# Mutating a minibinder against a Streptomycetaceae DUF7683 protein

The starting design is a 70-residue minibinder with no reliably predicted position on its target, a DUF7683 domain-containing protein from Streptomycetaceae. All structures and binding effects here come from computational prediction, and none is measured.

Target sequence: MPPDDLNMVWRISAFRGDHSLHSELPIGKDQLAKLREVVAPDPDDPWYMFSYPVPLDVWSKVNEILHCGPPDPDLEYFISGYAADR

Starting design: PPRLRRRRYVLGGYRFQALVDAADPNRVPKITVRDDRDGRPLLPLYLDAPLDEAMAQARAAADEVVARLQ

Modelled complex:
Amino acid sequence: MPPDDLNMVWRISAFRGDHSLHSELPIGKDQLAKLREVVAPDPDDPWYMFSYPVPLDVWSKVNEILHCGPPDPDLEYFISGYAADR
Amino acid sequence: PPRLRRRRYVLGGYRFQALVDAADPNRVPKITVRDDRDGRPLLPLYLDAPLDEAMAQARAAADEVVARLQ
Repeated sequence: MPPDDLNMVWRISAFRGDHSLHSELPIGKDQLAKLREVVAPDPDDPWYMFSYPVPLDVWSKVNEILHCGPPDPDLEYFISGYAADR
Repeated sequence: PPRLRRRRYVLGGYRFQALVDAADPNRVPKITVRDDRDGRPLLPLYLDAPLDEAMAQARAAADEVVARLQ
């Protein structure tokens, strides 16, 4: 199980059509818990360590949790996490 | 609908997930790596490469991370 107090960083990332990274916004632990009902992780990856697409049709719920504003329809959004090294 | 799709692989003691463009499978923008034994997250890697090159780079980077932990 990944460490939960120092090493996990979660973000919502936006990719352009040319696959470059447009932006990232951090996701807090409490926000991530709420997002599980909107963008569920795979059963073998409850920590979102793989990348999970965020469809635009659920964006109103995503915005209620993240306060991130309207989506850009030209971007593709993913939730992911990793254990940050020092 | 998203153009990037997830592809999963298990190789050399690692679990990988690559994001692959359905319209251009030779351009992988991101691959993540976990230790297959305990699920320990090792790294994400952002790149723009064919899948076989992305896998090779990700494996090499994962080997470096594991070496530093020892």

Each step mutates the parent sequence, meaning the best design so far. Mutations are always in the binder, and target residues are identified as such.

## The binder's strands and loops

Step 1 combines L4K in the first strand with R27H in a loop, where neither old residue has assignable contacts. The pair is predicted to impair binding and is dropped. The binder's position stays uncertain, so contacts cannot explain why.

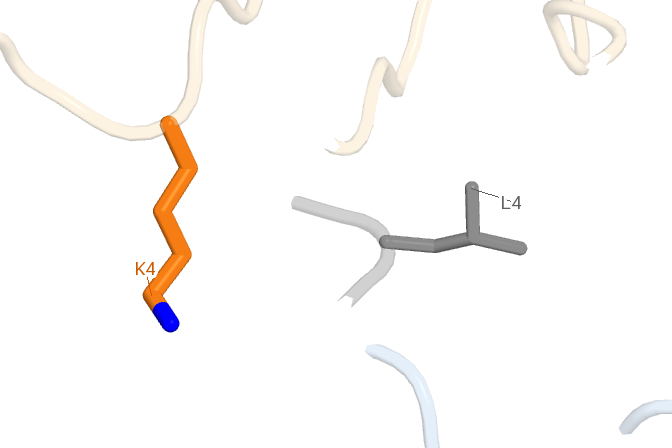
L4K, with the old binder overlaid on the new pose, the old side chain gray and the new one orange; target residues, blue elsewhere, are too distant to appear. Throughout, dashed lines are the polar contacts of just the one model drawn; the description keeps to bonds found in a majority of the models.

Step 2 makes Q17E in the second strand and R34K in the third, again with no defined contacts beforehand. Predicted binding improves, and this becomes the parent sequence. The binder now settles into place: E17 lies against the target's F50 and S51, hydrogen bonding to the latter's backbone, while K34 forms a salt bridge with target D45 and rests on target M49 and F50. Lysine plausibly suits a greasy patch with an acidic rim, but arginine is also positive, and neither mutation is tested alone.

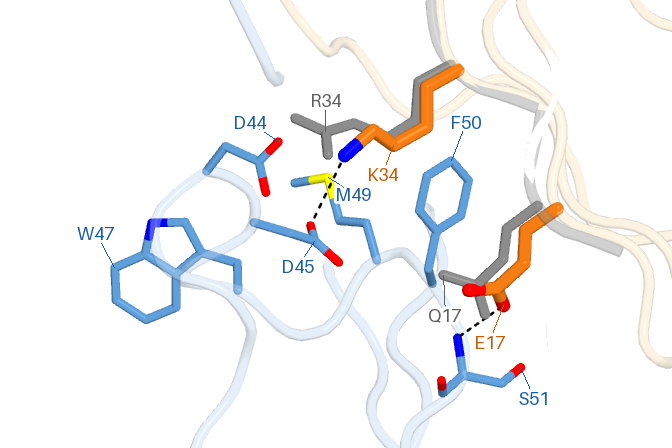
R34K and Q17E beside target D45, M49, F50 and S51.

Step 3 tries L4P and K30E. L4 nestles against the target's F15, H19, E76 and F78, with a backbone hydrogen bond to that glutamate. K30, in the third strand, touches target F15 and hydrogen bonds to target S51 and S80. The pair is predicted to impair binding severely, leaving no reliable pose. Proline lacks a backbone NH and may disrupt the strand, though the charge reversal could also be responsible.

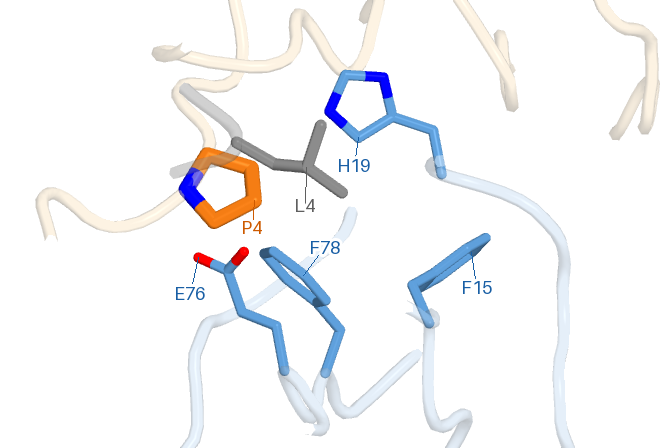
L4P overlaid on the parent pose, near target F15, H19, E76 and F78.

Step 4 makes two loop mutations, R40W and Y46I. R40 only grazes the target's P3, whereas Y46 lies on target F15 and L21 and hydrogen bonds to target E24. Predicted binding is essentially unchanged, so the parent sequence stays. W40 spreads over the target's M1, P2, P3 and L6, I46 just brushes target F15, and binder R27 gains contact with target H19. A gain at one site may offset a loss at the other.

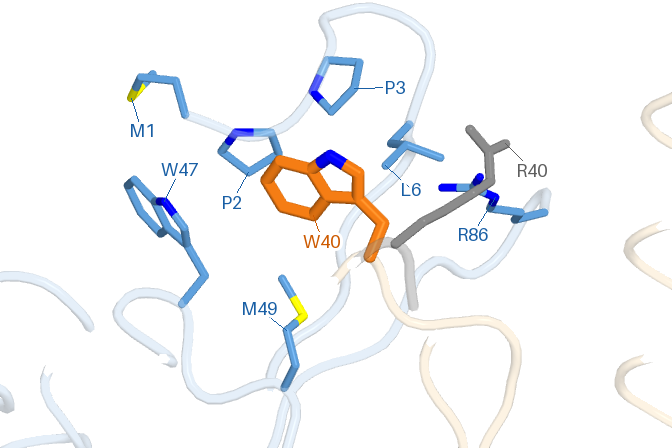
R40W beside target M1, P2, P3 and L6.

## The sheet facing target F15 and F50

Step 5 pairs L4N with R8N, both in the first strand. L4 occupies the aromatic patch around target F15, while R8 forms a salt bridge with target D42 and leans on target F50. Modelled binding is greatly impaired, and the placement becomes uncertain. Short, neutral asparagine probably replaces neither leucine's hydrophobic surface nor arginine's reach and charge.

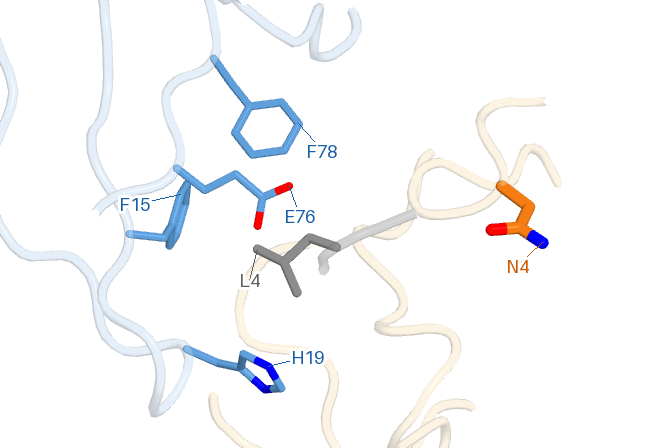
L4N overlaid on the parent pose, near target F15, H19, E76 and F78.

Step 6 introduces R8Y and R27N, changing the partner of target D42 and a loop arginine that hydrogen bonds to the backbone of target D18. This is predicted to impair binding strongly. No dependable pose remains, perhaps because two positive charges are removed opposite an acidic surface.

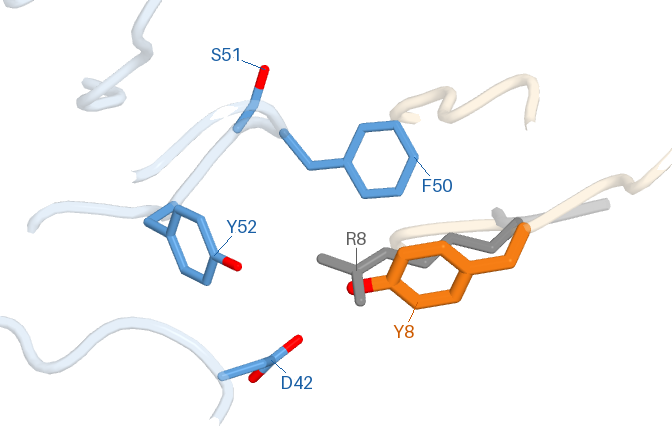
R8Y overlaid on the parent pose, near target D42, F50, S51 and Y52.

Step 7 makes E17Q and K34Q, at the residues bonded to target S51 and D45 respectively. The pair is predicted to impair binding, although the binder stays docked. Q17 keeps the backbone hydrogen bond but loses its packing against target S51, and Q34 offers target D45 a hydrogen bond in place of a salt bridge. Nearby contacts shift too: binder R6 loses its hydrogen bond to target S51, and binder R8 gains a salt bridge with target D44. Losing the charge pair at position 34 is a plausible cause.

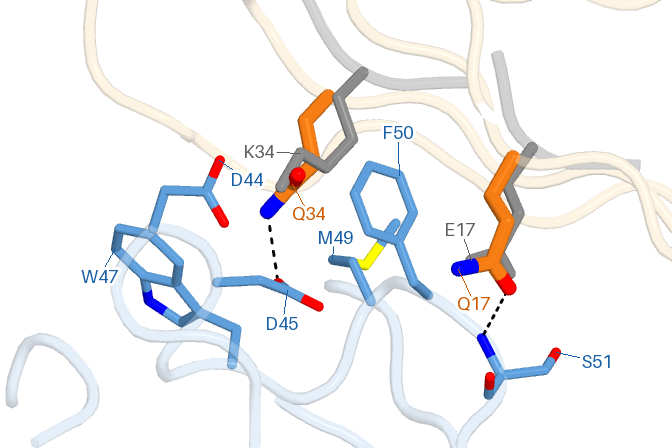
K34Q and E17Q beside target D45, M49, F50 and S51.

Step 8 tests L4V on the aromatic patch and R27K beside the backbone of target D18. Predicted binding is sharply impaired, with no settled pose. Both mutations preserve chemical class, which suggests that length or shape matters at one or both sites.

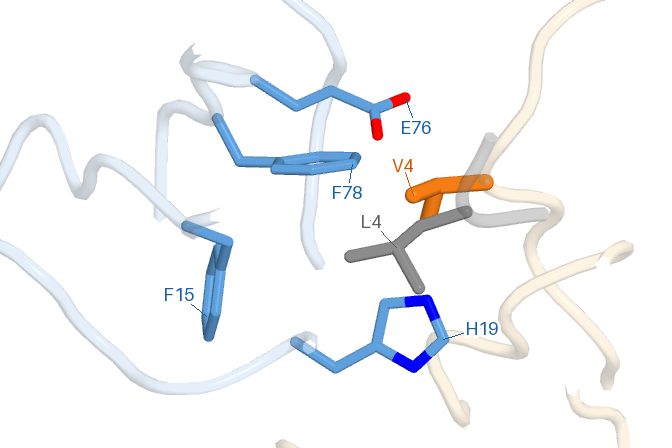
L4V overlaid on the parent pose, near target F15, H19, E76 and F78.

## Along the target's strands

Step 9 brings L19Y and P44M. L19, in the second strand, contacts the target's F15 and F78, and the loop residue P44 rests on target Y82. The mutations are predicted to impair binding heavily, and the docking becomes unreliable. Tyrosine may crowd the phenylalanines, or the loop may need proline's rigidity.

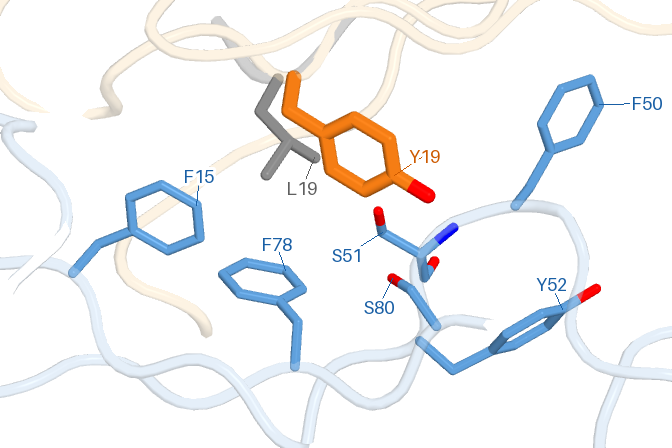
L19Y overlaid on the parent pose, near target F15, S51, F78 and S80.

Step 10 combines R3E with Y46R. R3, just before the first strand, makes a backbone hydrogen bond to target E76, and Y46 contacts target F15, L21 and E24. A large impairment of binding is predicted, without a trustworthy pose. E3 could be repelled by target E76, while R46 may cover the hydrophobic surface less well than a ring.

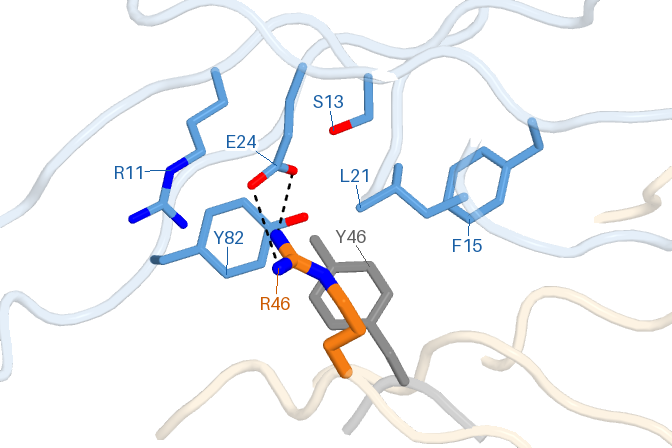
Y46R beside target R11, F15, L21 and E24.

Step 11 makes L4F and K30G, replacing two residues that touch target F15. This is predicted to impair binding greatly, and the binder loses its defined position. Phenylalanine may be too bulky, while glycine removes lysine's contacts and may loosen the strand.

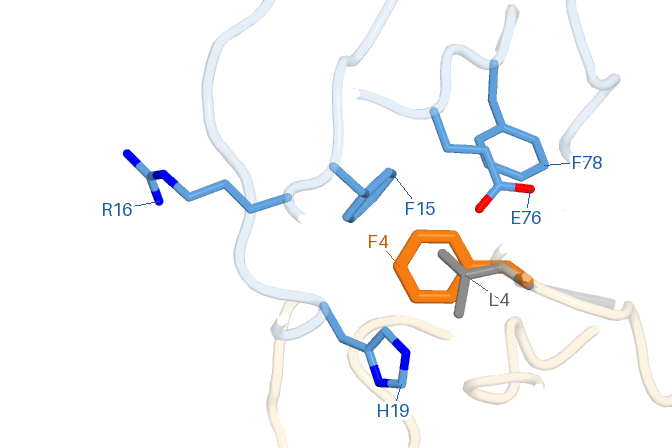
L4F overlaid on the parent pose, near target F15, H19, E76 and F78.

Step 12 tries E17I and Y46Q, where the old residues hydrogen bond to target S51 and E24 respectively. Computed binding is severely impaired, and no clear arrangement emerges. Isoleucine's side chain cannot hydrogen bond and glutamine has no ring to lay on target F15, so either could contribute.

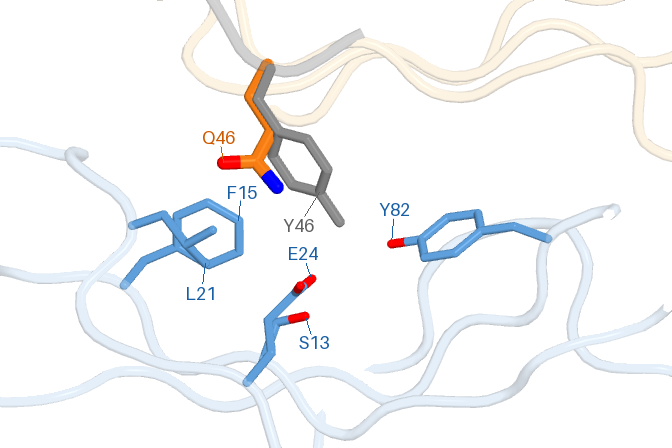
Y46Q overlaid on the parent pose, near target F15, L21 and E24.

Step 13 changes the same partners of target S51 and E24 with E17N and Y46F. The pair is predicted to impair binding strongly, leaving the pose unresolved. Phenylalanine lacks tyrosine's hydroxyl, but so does isoleucine, which is tolerated alongside R40W. That casts some suspicion on N17, which may be too short to reach where glutamate and glutamine do.

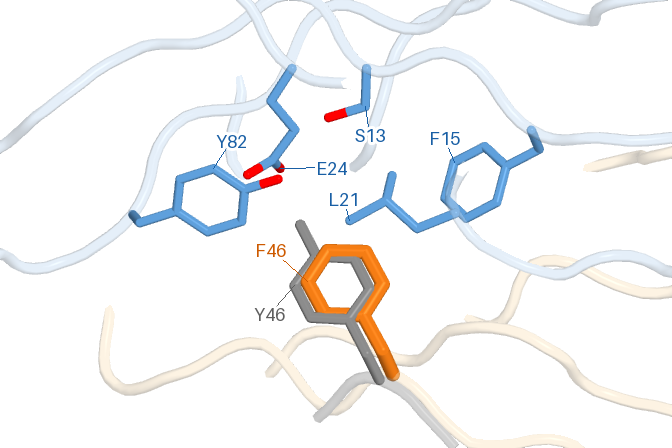
Y46F beside target F15, L21 and E24.

## The target's termini and loops

Step 14 makes R40Y and P41G. R40 has only glancing contact with target P3, and P41 sits against target M49 and A83. The pair is predicted to improve binding greatly and becomes the parent sequence. Y40 covers the target's P2, P3 and L6, and G41 forms a backbone-to-backbone hydrogen bond with target A83. Elsewhere, binder R15 gains a salt bridge with target D44, and binder R27 meets target H19.

Aromatic rings stack well on prolines, and glycine supplies flexibility and an NH that proline lacks. Both may help, although tryptophan's similar contacts bring no net gain when paired with Y46I.

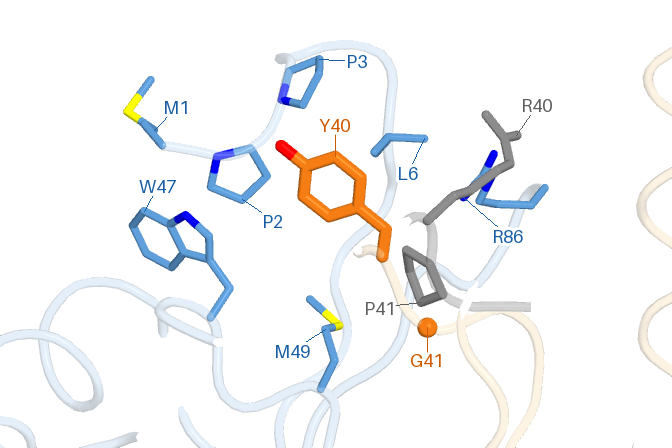
R40Y and P41G beside target P2, P3, L6 and M49.

Step 15 introduces R15Y and R27Y. R15, in the second strand, pairs with target D44, while R27 contacts target D18 and H19. Predicted binding is greatly impaired, with no reliable placement, so the parent sequence stays. As in step 6, removing two arginines probably weakens the attraction to this acidic target.

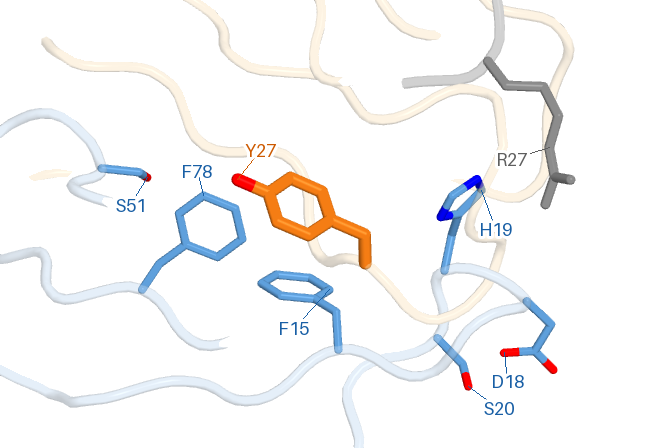
R27Y overlaid on the parent pose, near target D18, H19 and S20.

Step 16 combines P29A and L43M. P29, in the third strand, touches target H19, while the loop residue L43 has no consistent partner. The mutations are predicted to improve binding and are kept. A29 retains the contact with target H19, and M43 reaches target Y82. Flexible methionine often fits well against aromatic rings, and alanine may make a more regular strand, but their contributions are not separated.

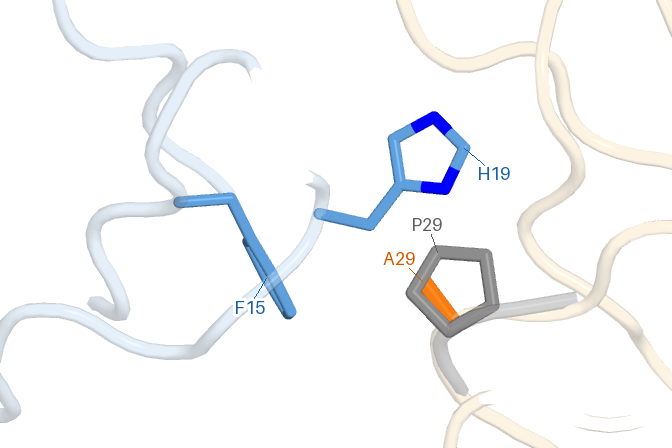
P29A beside target F15 and H19.

## The whole interface

The best design comes from step 16. It carries Q17E, P29A, R34K, R40Y, P41G and L43M, which together are predicted to improve binding greatly over the start and give a confidently modelled interface.

Final design: PPRLRRRRYVLGGYRFEALVDAADPNRVAKITVKDDRDGYGLMPLYLDAPLDEAMAQARAAADEVVARLQ

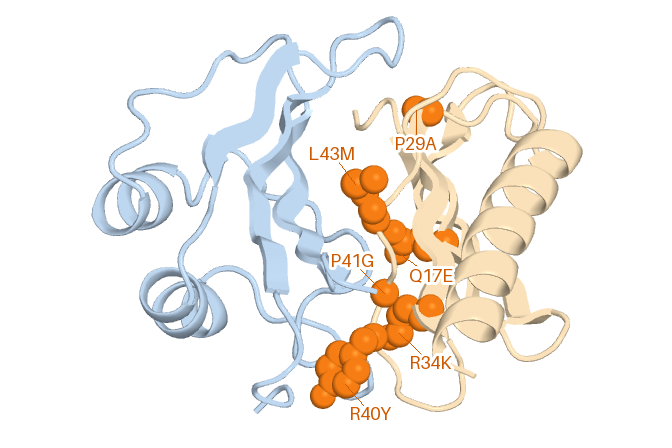
The final complex, with the target pale blue, the binder pale orange and side chains that differ from the start as orange spheres.

The predictions favor a sheet that places leucines at binder positions 4 and 19 against the target's F15 and F78, with binder E17 and K30 hydrogen bonding around target S51. Positive residues line the rim: binder R8, R15 and K34 pair with target D42, D44 and D45 respectively, and binder R27 reaches the backbone of target D18. In the loop after the third strand, they favor an aromatic ring at 40 for the target's N-terminal prolines, glycine at 41 for the backbone of target A83, methionine and proline at 43 and 44 for target Y82, and tyrosine at 46 for target F15, L21 and E24.

Because the mutations come in pairs, each single-position preference is an inference. With that caveat, the predictions argue against changing the size or polarity of the two leucines, removing the interface's positive charges, or putting a short or nonpolar side chain at position 17.